# Nanobody variants against 4-oxalocrotonate tautomerase

The target was 4-oxalocrotonate tautomerase from Hyphomicrobiales.

Target sequence: MSTNTQTTEKFIVIPYRKNRRNLTAAEMRPAQTEESAKRIAGLMAERFAGVVAYAVVVDEESGDMNEPRLLASYGEVPAAQED

Starting nanobody, numbered sequentially: QVQLQESGGGLVQAGGSLRLSCAASGRTVSTYVTGWYRQAPGKEREFVATIILVEFTIYADSVKGRFTISRDNAKNTVYLQMNSLKPEDTAVYYCAAADLLTFIFRNKGGRGNGYWGQGTQVTVSS

A model of the two together, with the target as the first chain:
Amino acid sequence: MSTNTQTTEKFIVIPYRKNRRNLTAAEMRPAQTEESAKRIAGLMAERFAGVVAYAVVVDEESGDMNEPRLLASYGEVPAAQED
Amino acid sequence: QVQLQESGGGLVQAGGSLRLSCAASGRTVSTYVTGWYRQAPGKEREFVATIILVEFTIYADSVKGRFTISRDNAKNTVYLQMNSLKPEDTAVYYCAAADLLTFIFRNKGGRGNGYWGQGTQVTVSS
Repeated sequence: MSTNTQTTEKFIVIPYRKNRRNLTAAEMRPAQTEESAKRIAGLMAERFAGVVAYAVVVDEESGDMNEPRLLASYGEVPAAQED
Repeated sequence: QVQLQESGGGLVQAGGSLRLSCAASGRTVSTYVTGWYRQAPGKEREFVATIILVEFTIYADSVKGRFTISRDNAKNTVYLQMNSLKPEDTAVYYCAAADLLTFIFRNKGGRGNGYWGQGTQVTVSS
């Protein structure tokens, strides 16, 4: 990791639909703040099978997203966490 | 399953412009993280630009202000507009796409294991 790498925190809300046995992401939404991401996720939860909101740190030199932090989780969502 | 096809590469003089296209088949590009990467001879593949949502774009420092990534959902295509090209931009350019959570978690915070195109050559002459 570069100590001079620029990073930016981003907030993303991911809704999921269930089709038989499969969860499929629907159109993701950005949020400007952690609080907004939580609110958006809660509102979307009544329209989708599952909704998850994350904060991630974006490494602008590599385009990688790191340090995911779960902000909210509703309903059925994929098991995307590292065990 | 997603298949990606790049186009728009070629030979251009320094200072010129090119627009690369990455057409996706099957799935809507708005449900994937899509990015452009490049590899020059004898060098490692490096990040160029990523688009996640319509407004969520990320650029490598070396291309900021010169390149613009965009998405046309109706054509299921992601573009890379490259302006003010330099000889240092000479490389094979690849587009890649992955599901967001797969990109974040299965790559352990690194580059995603997604779908890749075959690449398109960009050559910038002085």

All structures and binding effects described here were computed and would need to be confirmed by experiment.

## Round 1: I104V+G109F

I104V+G109F, both in CDR3, left predicted affinity about the same as that of the starting design. The shorter V104 kept target V56 and P68 but no longer reached M65. F109 made a backbone hydrogen bond to target D64, which glycine had only grazed. The loss and gain may have offset each other, and the starting design remained the current lead.

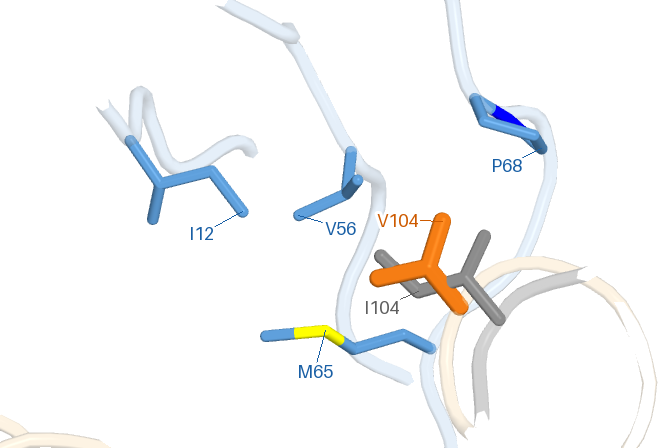
I104V beside target V56, M65 and P68, with the old side chain gray, the new one orange and target residues blue. Here and below, any dashes link polar atoms that lie close in one sampled model; the discussion ignores those that don't recur across predictions.

## Round 2: L100E+L101Y

With L100E+L101Y, predicted affinity decreased. In CDR3, L100 had rested against target I12, I14, M28 and M65, and L101 against target I14, Y16, Y54 and P78. The variant could not be placed reliably. Burying a charge among nonpolar side chains was a plausible cause, although the tyrosine may also have contributed.

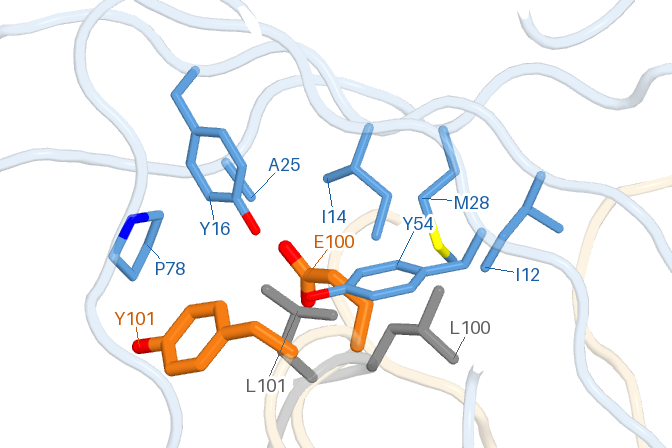
L100E+L101Y with target I12, I14, Y16, M28, Y54 and P78.

## Round 3: I52M+F56L

The CDR2 pair I52M+F56L was expected to bind about as well as the current lead. M52 preserved the contact with target M65, while L56 kept target K10 and lost V58. Binder L100 also lost target M65. Both mutated positions appeared to tolerate another hydrophobic side chain.

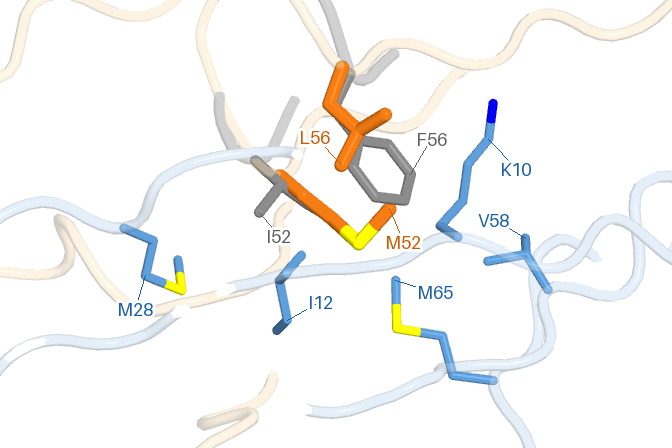
I52M+F56L with target K10, V58 and M65.

## Round 4: F105L+R111Y

Predicted affinity was essentially unchanged by F105L+R111Y in CDR3. Leucine retained the ring's contacts with target Y54, P68 and A80, though not Q81, suggesting that aromaticity was dispensable there. Position 111 had no stable target partner before or after.

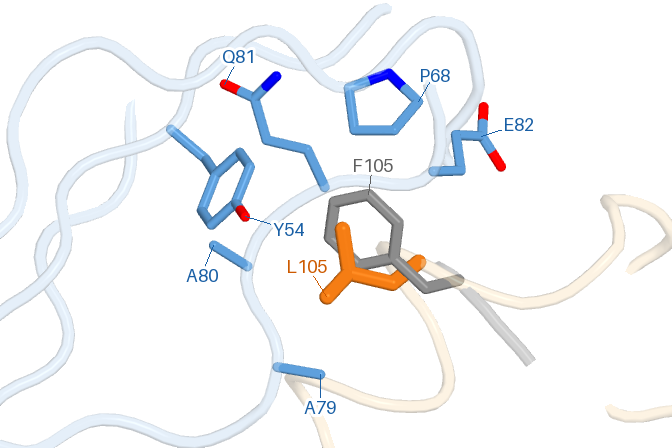
F105L with target Y54, P68, A80 and Q81.

## Round 5: G110H

G110H made little difference to predicted affinity. This CDR3 glycine had brushed target D64, and histidine found no lasting contact. Binder L101 lost target I14 and Y54, and binder F56 lost target V58, without an evident cost.

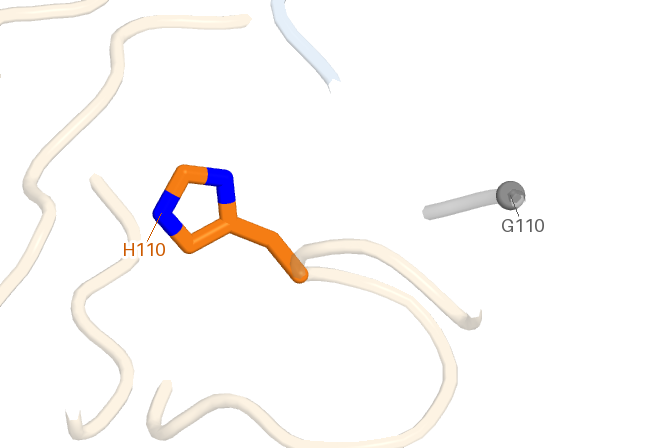
G110H, with the earlier binder superposed on the new pose and no target residue near enough to show.

## Round 6: S30H+F56Y

After S30H+F56Y, predicted affinity stayed about level. CDR1 position 30 remained peripheral, skimming target T24 instead of E27 and M28. In CDR2, Y56 kept target K10 and exchanged V58 for P30, apparently an even trade.

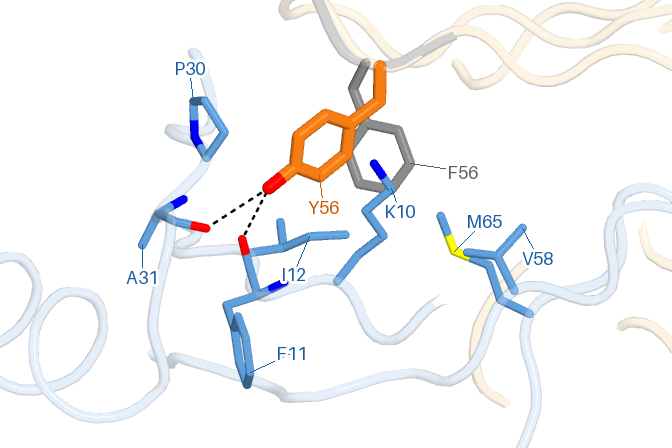
F56Y with target K10, P30 and V58.

## Round 7: S30F+T31F

The S30F+T31F variant was expected to be a weaker binder. The small, polar CDR1 residues had lain at the edge of the interface, S30 near target E27 and M28, and T31 near target A25 and M28. No dependable binding arrangement emerged for the variant. This edge may have lacked room for both rings.

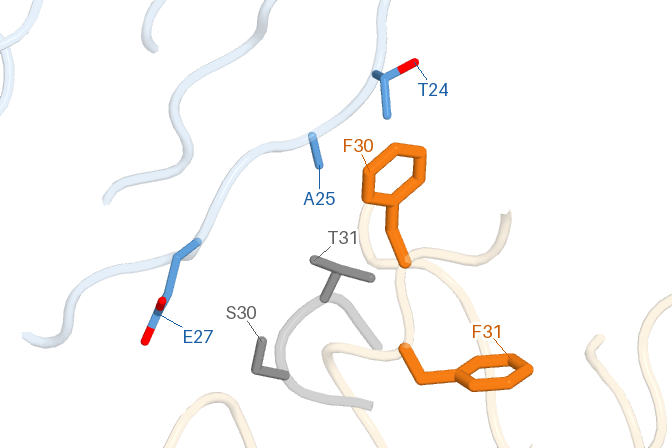
S30F+T31F superposed on the earlier pose, beside target T24, A25 and E27.

## Round 8: D99W+R111K

D99W+R111K decreased predicted affinity. In CDR3, D99 had made only glancing contact with target A25, and R111 had no steady partner. The variant's position on the target was uncertain, so contacts did not explain the result. Replacing aspartate with bulky tryptophan was the more drastic mutation, but it was not tested alone.

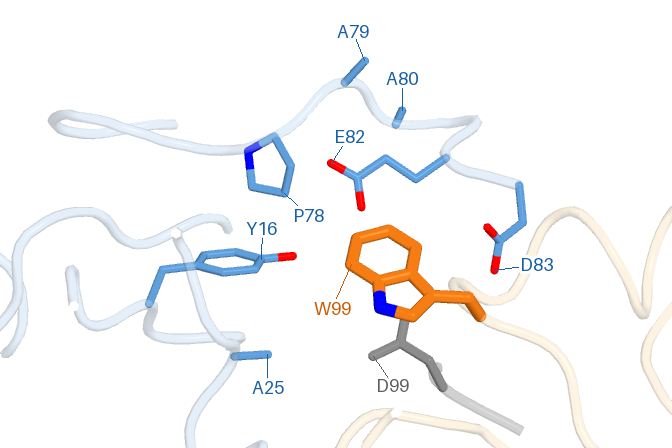
D99W with target Y16, A25, P78 and A80.

## Round 9: L100Y

Predicted affinity increased with L100Y, which became the current lead. The CDR3 tyrosine met the same target residues as leucine: I12, I14, M28 and M65. Its larger ring probably filled this hydrophobic patch more completely. Elsewhere, binder R27, I52 and F103 gained contacts with target T24, V58 and G63, respectively.

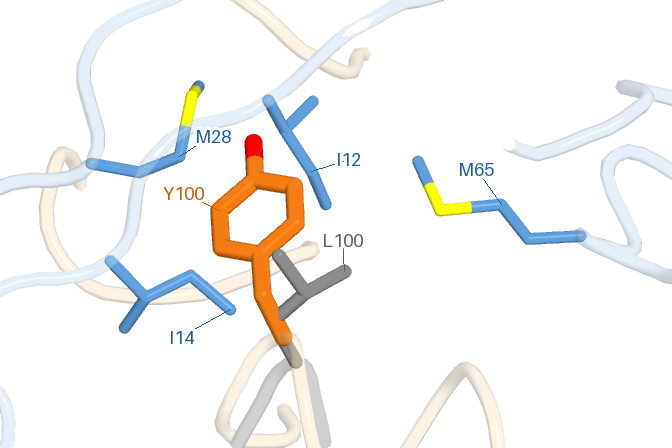
L100Y with target I12, I14, M28 and M65.

## Round 10: G110L

Adding G110L to the L100Y lead decreased predicted affinity. Glycine had no steady target contact in this background, and leucine only grazed target D64. The nanobody shifted, moving its I52 from target V58 to M28 and separating its R27 from target T24. Leucine may have altered the CDR3 conformation, although the earlier tolerance of histidine argued against a strict need for glycine.

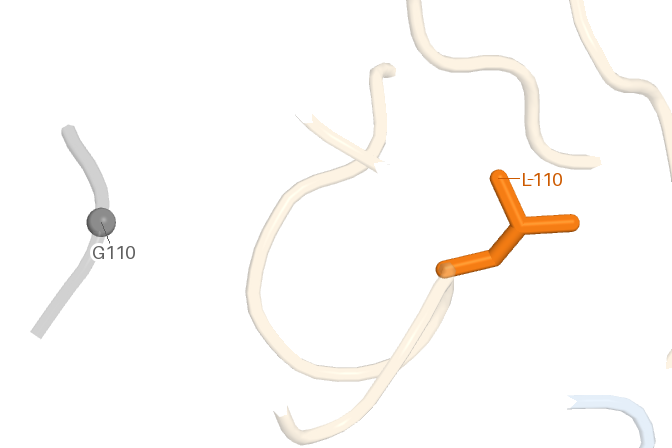
G110L, with the earlier binder overlaid on the new pose and no target residue in range.

## Round 11: G110L+R111D

G110L+R111D was expected to give a weaker binder than the current lead. Neither CDR3 position engaged the target steadily, before or after. Binder I52 lost target V58, while binder T31 gained target A25. G110L alone had already been unfavorable, so the aspartate's role was unclear.

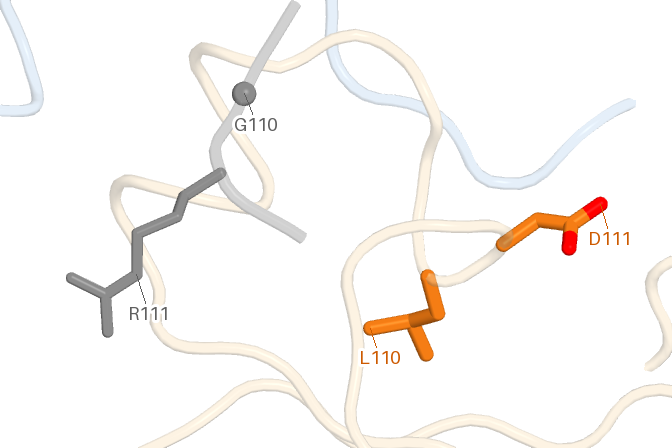
G110L+R111D, with the earlier binder overlaid on the new pose and no target residue nearby.

## Round 12: F103Y+G110L

For F103Y+G110L, predicted affinity decreased. In CDR3, F103 had lain against target G63, D64 and M65. Tyrosine stayed against the latter two and hydrogen-bonded to the backbone of G63 and M65. However, the nanobody shifted, and its R27, S30 and I52 lost target T24, E27 and V58, respectively. The cost of G110L could have accounted for the outcome, leaving the tyrosine's own effect unresolved.

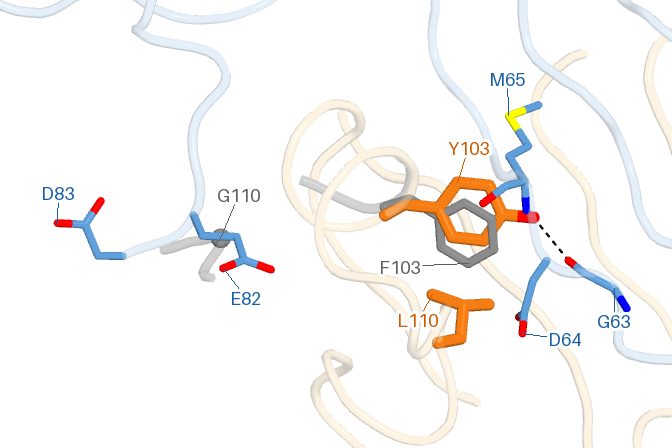
F103Y+G110L with target G63, D64 and M65.

## Round 13: I52L+K108R

The I52L+K108R variant was expected to be a stronger binder, and both mutations joined L100Y in the current lead. In CDR2, L52 kept target M65 and reached M28 in place of V58. In CDR3, R108 lightly touched target D64, where lysine had no steady partner. The pose shifted, bringing binder F56 onto target I12 and M65 while binder Y100 lost M65. Better hydrophobic packing was a possible explanation, but neither mutation was isolated.

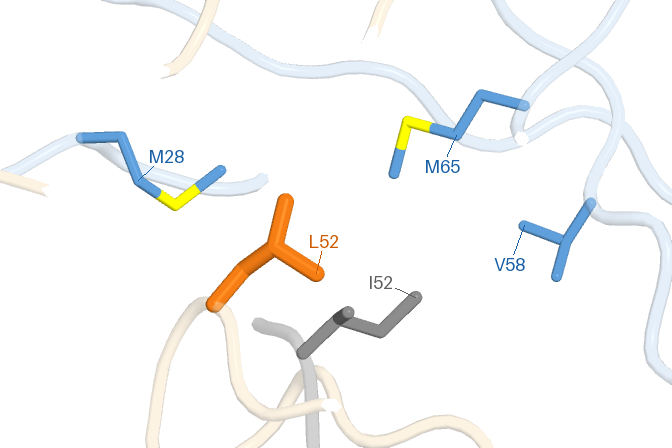
I52L with target M28, V58 and M65.

## Round 14: S30R+F103T

S30R+F103T decreased predicted affinity sharply. S30 had rested on target E27, whereas arginine only skimmed target A25 through M28 and formed no salt bridge. T103 lost the ring's contact with target M65. The nanobody also moved, breaking a salt bridge between its framework R71 and target E27. Either extra bulk in CDR1 or removal of the CDR3 ring could have been responsible.

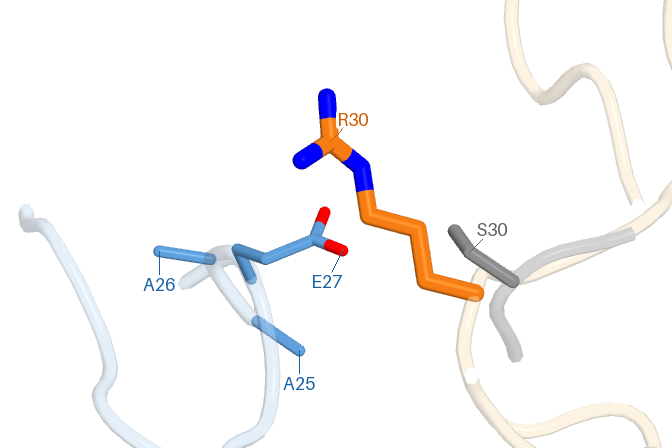
S30R beside target A25, A26 and E27, with the earlier binder superposed on the new pose.

## Round 15: G109L

A weaker binder was predicted for G109L. The backbone hydrogen bond from this CDR3 position to target D64 gave way to a marginal contact, although binder R108 settled against D64. Loss of the bond probably mattered more than size, since F109 had made such a bond in round 1 without a net penalty.

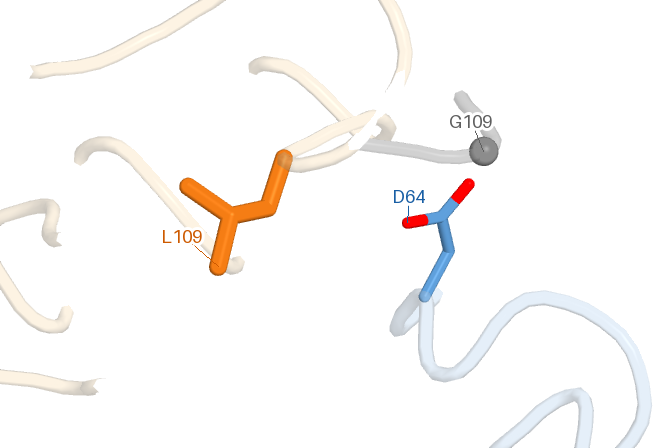
G109L beside target D64, with the earlier binder superposed on the new pose.

## Round 16: L53S+F103Y

With L53S+F103Y, predicted affinity increased greatly, and both mutations were kept. In CDR2, L53 had touched target E27, M28 and P30, whereas serine touched only M28, and binder F56 gained target P30. Y103 preserved the contact with target M65 and added a hydrogen bond to the backbone of target G63. That bond and a smaller, polar neighbor for the acidic target E27 may both have helped, but their contributions were not separated.

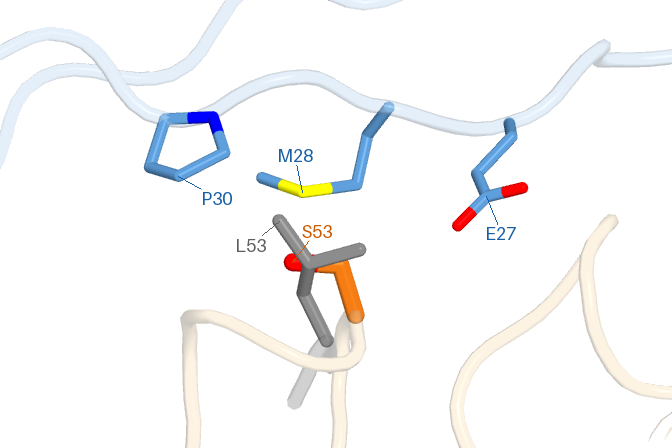
L53S with target E27, M28 and P30.

## I52L+L53S+L100Y+F103Y+K108R

The best design overall carried these five mutations. It had a confidently modelled interface and was expected to be a much stronger binder than the starting nanobody.

Final sequence: QVQLQESGGGLVQAGGSLRLSCAASGRTVSTYVTGWYRQAPGKEREFVATILSVEFTIYADSVKGRFTISRDNAKNTVYLQMNSLKPEDTAVYYCAAADYLTYIFRNRGGRGNGYWGQGTQVTVSS

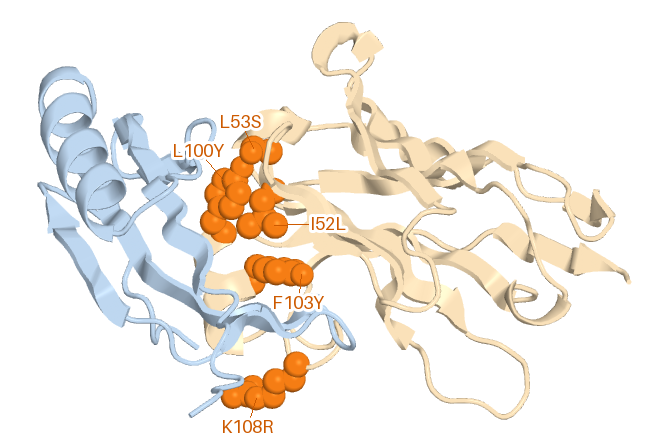
The whole final complex, with the target pale blue, the binder pale orange and side chains that differ from the start as orange spheres.

The predictions favored hydrophobic coverage of the target's strands by CDR2 and CDR3. Binder L52, F56 and Y100 together covered target I12, I14, M28 and M65, and tyrosine at 100 was the only gain traced to a single mutation. Binder L101, I104 and F105 covered target Y54, V56, P68, P78 and A80. Somewhat smaller nonpolar residues were tolerated at binder positions 56, 104 and 105 in paired mutations.

Around this core, the favored design combined a small polar residue at 53 with a tyrosine at 103 that could both cover target M65 and bond to the target backbone. Acidic target residues had polar partners: binder N107 and the G109 backbone hydrogen-bonded to D64, while framework K64 and R71 formed salt bridges with target E60 and E27.

The predictions disfavored leucine at binder position 109 or 110. On the less direct evidence of paired mutations, they also argued against a negative charge at 100, tryptophan at 99, loss of the ring at 103, and phenylalanines at 30 and 31 or arginine at 30.